The target is a DUF370 domain-containing protein from Candidatus Fermentithermobacillaceae bacterium.

Target sequence: MAPWIPLDSGHVIHEGDIVAVIDWTQGKASRANRELVSYARAHGFLIEEGNDPKSLVLTRDKVFLLRASTRSIRKKMDRT

Starting nanobody, numbered sequentially along its chain: DVQLVESGGGLVQAGGSLRLSCAASGFTIGEYLMYWGRQAPGKGREWVSGITSRGGSTAYASSVKGRFTISRDNAKNTLYLQMNNLKPEDTALYYCVKVVLRVDGSTLDAYAFEYWGQGTQVTVSS

Every structure here, and every gain, loss or tie, is computed rather than measured.

Problem. Are the binder swaps E31Y, T52S and L108D predicted to improve complementarity with the target?

Solution. No, predicted binding is about unchanged, so the starting design remains the running best. CDR1 position 31 only grazes target R60 either way, and CDR2 position 52 shifts from target D61 to K62. CDR3 position 108 hydrogen-bonds to target N33 through its backbone, which aspartate can do as well as leucine.

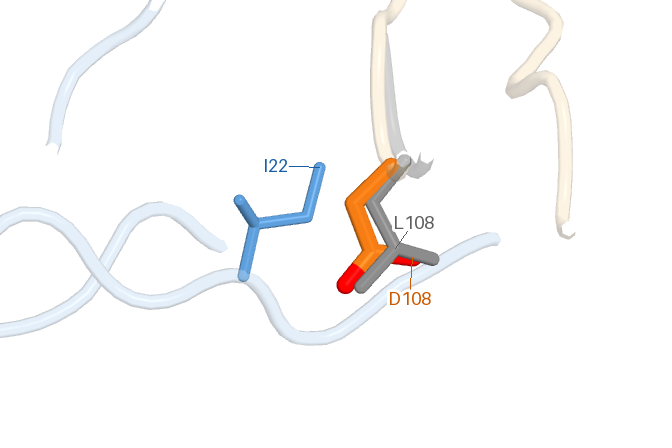
L108D near target I22, with the old side chain gray, the new one orange and target residues blue. Only one of the repeated predictions is pictured each time, with dashes for its possible hydrogen bonds; the text counts only contacts that most of the models share.

Problem. Going by the predictions, would I regret ordering Y35F, L101P and A110G?

Solution. Probably; predicted binding gets far worse, and no reliable pose emerges. Previously, Y35 in CDR1 rested against target H43, while in CDR3, L101 met target F45 and A110 met L36 and L58. Proline restricts a backbone and glycine loosens it, so the loop may be disturbed, but no swap can be singled out.

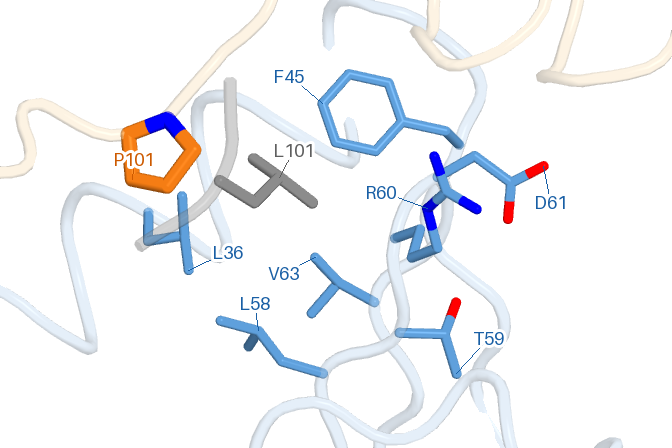
L101P, laid onto the earlier pose, near target L36, F45, L58 and D61.

Problem. Does the Y35T, V99K, D109Y candidate retain less predicted affinity than the running best?

Solution. Yes, far less, and its placement is uncertain. The swaps shrink the binder's contact residue for target H43, put a charge where V99 in CDR3 lay against target Y39, and remove the carboxylate that hydrogen-bonded to target S30. Any of these could contribute.

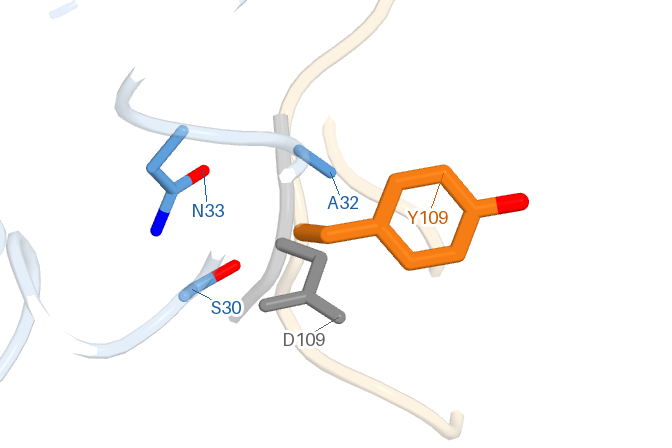
D109Y beside target S30, A32 and N33.

Problem. Is predicted binding better after T52S alone, or not?

Solution. Not better; it is about the same, and the swap is left behind. Serine sits against target D61 as threonine did, suggesting that the extra methyl group adds little.

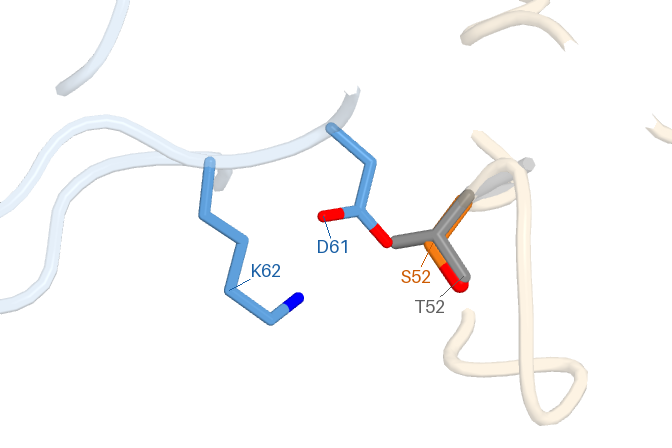
T52S beside target D61 and K62.

Problem. Do R54P, D109E and Y111I improve modelled complementarity?

Solution. No, predicted binding worsens. Proline in CDR2 gives up the salt bridge to target D17. In CDR3, the longer E109 still reaches target A32 but loses the hydrogen bond to S30, and I111 trades contact with target A32 for a glancing touch on L36. These losses may add up.

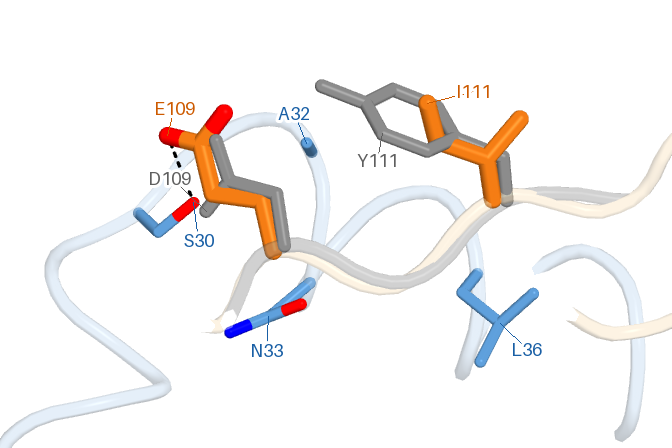
D109E and Y111I near target S30, A32, N33 and L36.

Problem. Are S53D, D109G and A112G swaps I'd regret ordering, on predicted binding?

Solution. Probably; the prediction is far worse, with no dependable pose. S53 in CDR2 hydrogen-bonded to target D61, which an aspartate might repel. The CDR3 glycines remove side chains that met target S30, A32 and Y39, and may also make the loop too flexible.

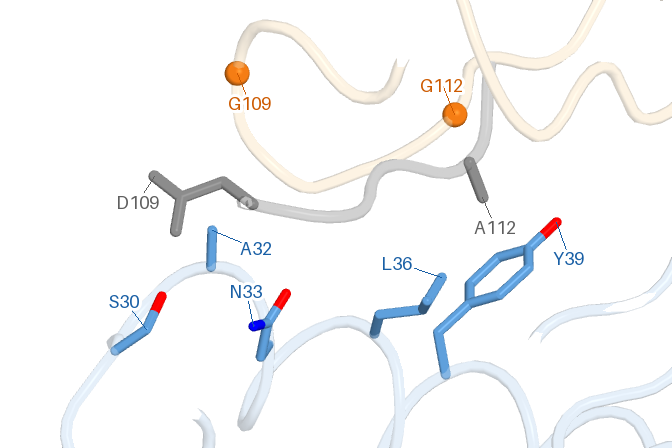
D109G and A112G, laid onto the earlier pose, near target S30, A32 and Y39.

Problem. Is the E31S, L33Y, S57E candidate expected to retain less affinity than the running best?

Solution. No, it is predicted to hold more, and becomes the running best. In CDR1, L33 met only target F45; Y33 also lies against H43 and D61 and hydrogen-bonds to the H43 backbone. In CDR2, E57 turns a faint contact with target K62 into a salt bridge. S31 still only skims target R60, so the other swaps are likelier contributors, though neither is isolated here.

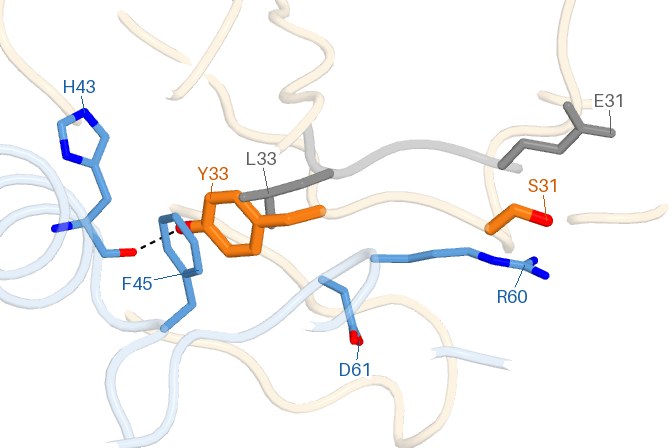
L33Y and E31S near target H43, F45, R60 and D61.

Problem. Is modelled binding better after Y33L, S53N and V103I, or not?

Solution. It is worse in the model. Leucine loses both the packing and the hydrogen bond at target H43. N53 keeps the backbone hydrogen bond to target D61 but not serine's additional one. In CDR3, I103 meets target A20 and I22 just as valine did, which points toward the lost polar contacts.

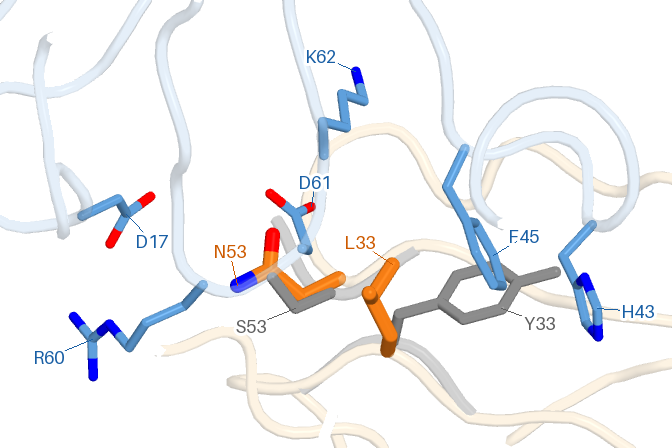
Y33L and S53N near target H43, F45 and D61.

Problem. Does Y33H improve the predicted fit to the target?

Solution. No, predicted binding worsens. Histidine keeps contact with target F45 and D61 but loses H43 and its backbone hydrogen bond. This lone swap shows that tyrosine matters, probably because its ring and hydroxyl reach farther.

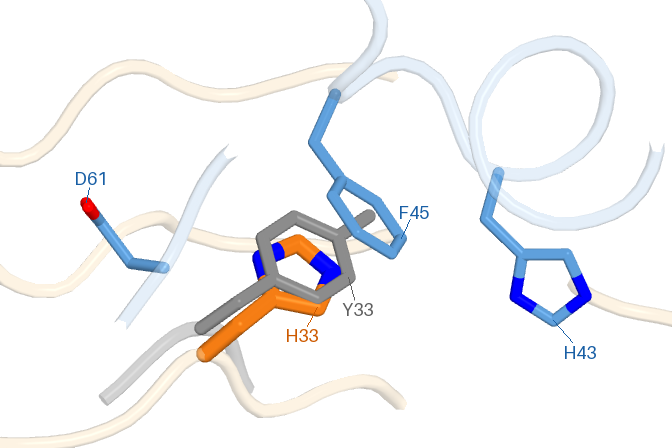
Y33H beside target H43, F45 and D61.

Problem. Do the predictions suggest I'd regret ordering Y33F, R54L and D109G?

Solution. Probably; computed binding gets worse. F33 keeps tyrosine's packing but has no hydroxyl for the target H43 backbone. L54 loses the salt bridge to target D17 and the contact with H14, and G109 loses the hydrogen bond to target S30. Each removes a polar interaction, so the cost cannot be apportioned.

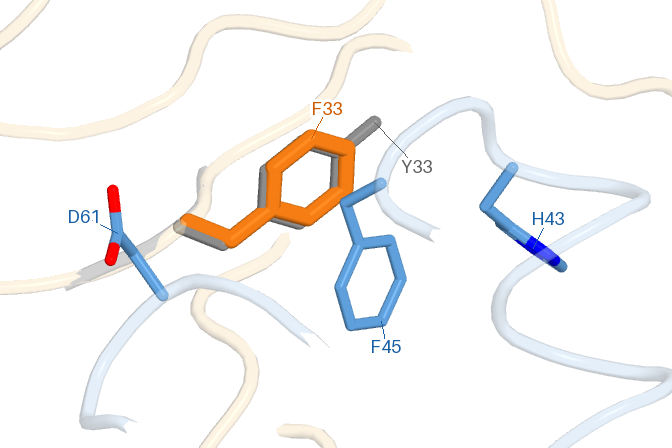
Y33F beside target H43, F45 and D61.

Problem. Does the Y32S, R54Y, A110G candidate retain less computed affinity than the running best?

Solution. No, about the same is predicted, and the running best stands. CDR1 position 32 stays marginal to the interface, and G110 keeps its backbone hydrogen bond to target N33. Y54, however, gives up arginine's contacts with target H14, D17 and D61. The contacts do not explain the tie, which suggests the D17 salt bridge is not indispensable.

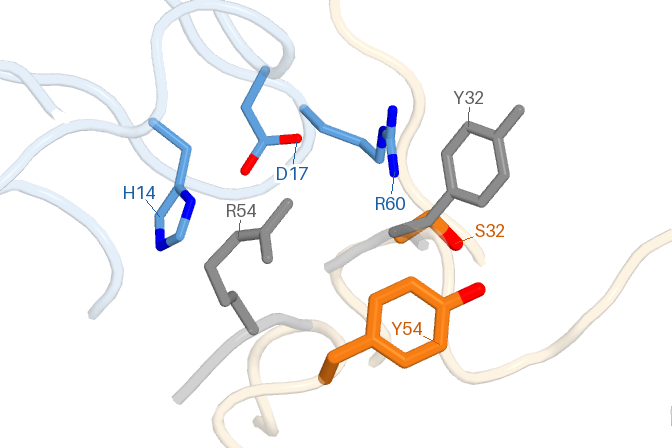
R54Y and Y32S near target H14, D17 and R60.

Problem. Is binding expected to be better after Y33F, T52S and A110F, or not?

Solution. Not; the prediction is far worse. F33 again lacks the hydrogen bond to target H43, and S52 draws back from target K62. F110 reaches a hydrophobic pocket formed by target A20, I22, L36, L56 and L58, while binder R54 loses its backbone bond to target D61. The rigid ring may be too bulky and shift the binder, though it is not tested alone.

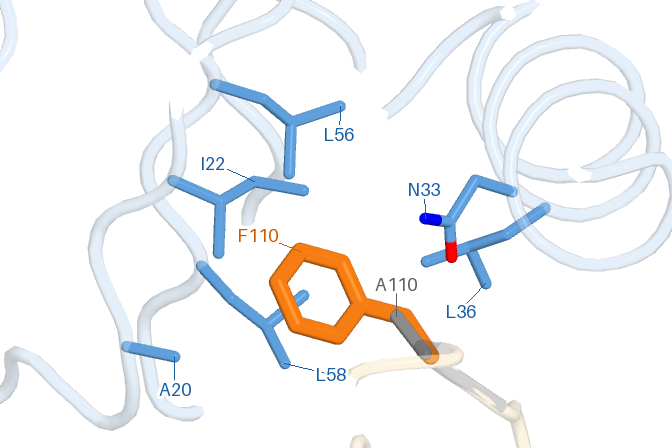
A110F among target A20, I22, L36, L56 and L58.

Problem. Do R54H, R102I and A110Y improve computed complementarity?

Solution. No, predicted binding is far worse, and the pose is unresolved. Histidine is poorly suited to replace arginine's salt bridge with target D17, while R102 in CDR3 only brushed target L58. Y110 would bring a large ring and a hydroxyl to the nonpolar pocket, so crowding is again plausible.

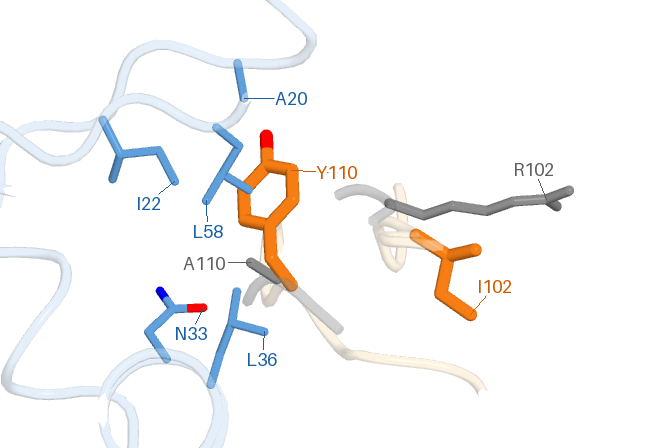
A110Y and R102I near target A20, I22, L36 and L58.

Problem. Is G55F something I'd regret ordering, judging by the model?

Solution. No, it improves predicted binding and joins the running best. Glycine at this CDR2 position had no stable contact, whereas phenylalanine settles against target W4 and V12. With no other swap involved, the gain belongs to F55, most likely because it covers that nonpolar patch.

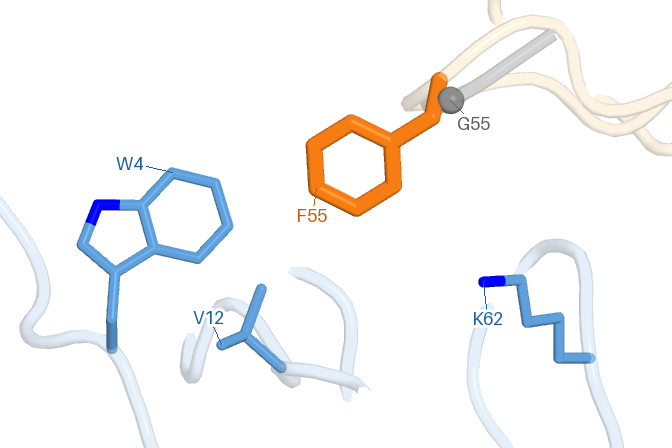
G55F near target W4, V12 and K62.

Problem. Does the S31T, R54K, L101Y candidate retain less modelled affinity than the running best?

Solution. Yes, it is predicted to retain less. T31 remains peripheral. K54 keeps the salt bridge to target D17 but loses W4, H14 and the backbone bond to D61. Y101 spreads over target L36, Y39, L58, R60 and D61 while leaving F45, and binder Y33 now bonds to target H43 without reaching its backbone. Broader contact may come at the expense of fit.

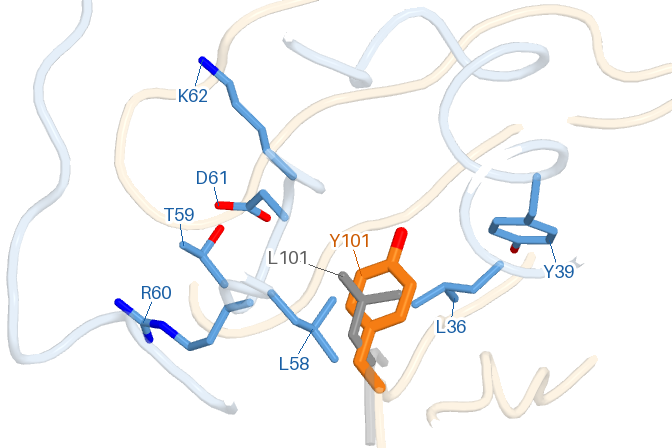
L101Y among target L36, Y39, L58, R60 and D61.

Problem. Is computed binding better after Y33I, F55Y and V103T, or not?

Solution. No, the prediction is worse. I33 cannot make the hydrogen bond to the target H43 backbone. Y55 leaves target W4 and V12, perhaps because its hydroxyl suits that patch poorly, and the more polar T103 withdraws from target A20. Their separate costs are unknown.

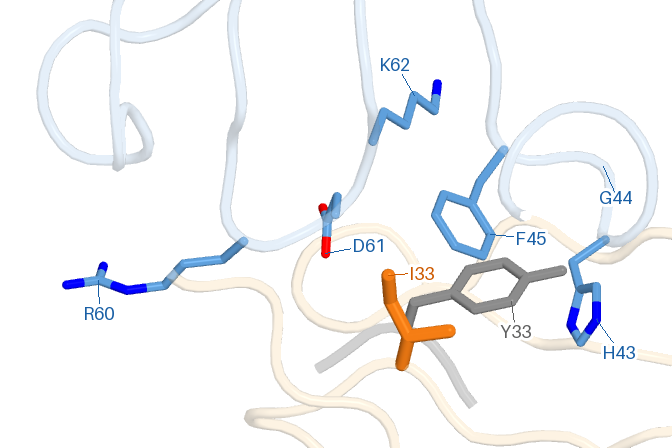
Y33I near target H43, F45 and D61.

Problem. Are R102Y, A110L and F113K predicted to improve complementarity?

Solution. Yes, predicted binding improves, and this candidate becomes the running best. Where A110 rested only on target L58, L110 also meets I22, N33, L36 and L56, keeping the backbone bond to N33. Leucine may fill the pocket without an aromatic ring's bulk. Elsewhere in CDR3, Y102 only grazes target V19 and L58, and K113 has no steady contact, so L110 is the likeliest cause, though not isolated.

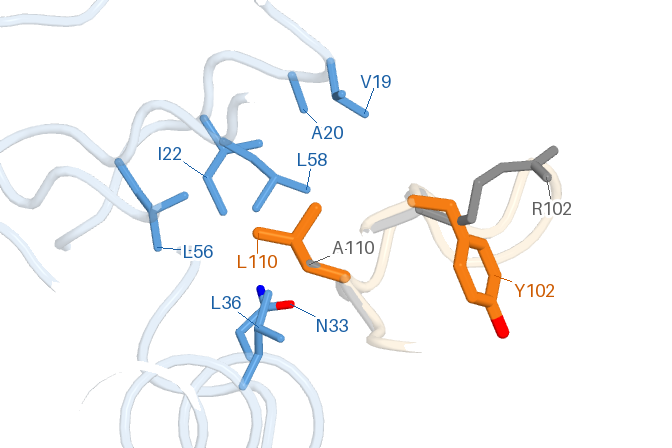
A110L and R102Y near target V19, I22, L36, L56 and L58.

The overall best carries E31S, L33Y, G55F, S57E, R102Y, A110L and F113K. It is predicted to bind far better than the starting design, with a confidently modelled interface.

Final sequence: DVQLVESGGGLVQAGGSLRLSCAASGFTIGSYYMYWGRQAPGKGREWVSGITSRFGETAYASSVKGRFTISRDNAKNTLYLQMNNLKPEDTALYYCVKVVLYVDGSTLDLYAKEYWGQGTQVTVSS

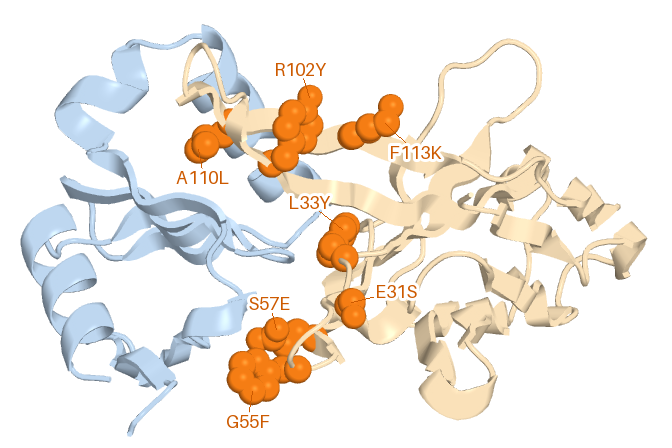
The final complex, with the target pale blue, the binder pale orange and side chains that differ from the start as orange spheres.

Against this target, the predictions favor nonpolar side chains of the right size, flanked by well-placed polar contacts. The clearest preferences are binder Y33, lying against target F45 and bonding to the H43 backbone, and binder F55, covering target W4 and V12. With less direct evidence, they favor leucine at binder position 110 for the pocket around target I22, L36, L56 and L58, and an acid at 57 facing target K62.

The best design also keeps S53 against target D61, R54 against D17, L101 against F45 and D109 against S30, although tyrosine is tolerated at 54 in one combination. Binder Y35 and framework W47 rest on target H43, and binder A112 and E114 meet target Y39. Positions 31, 32 and 108, and serine at 52, appear forgiving. The predictions argue against replacing Y33 and, more tentatively because other swaps accompany them, against aromatic rings at 110, tyrosine at 55, proline or tyrosine at 101, and changes to D109.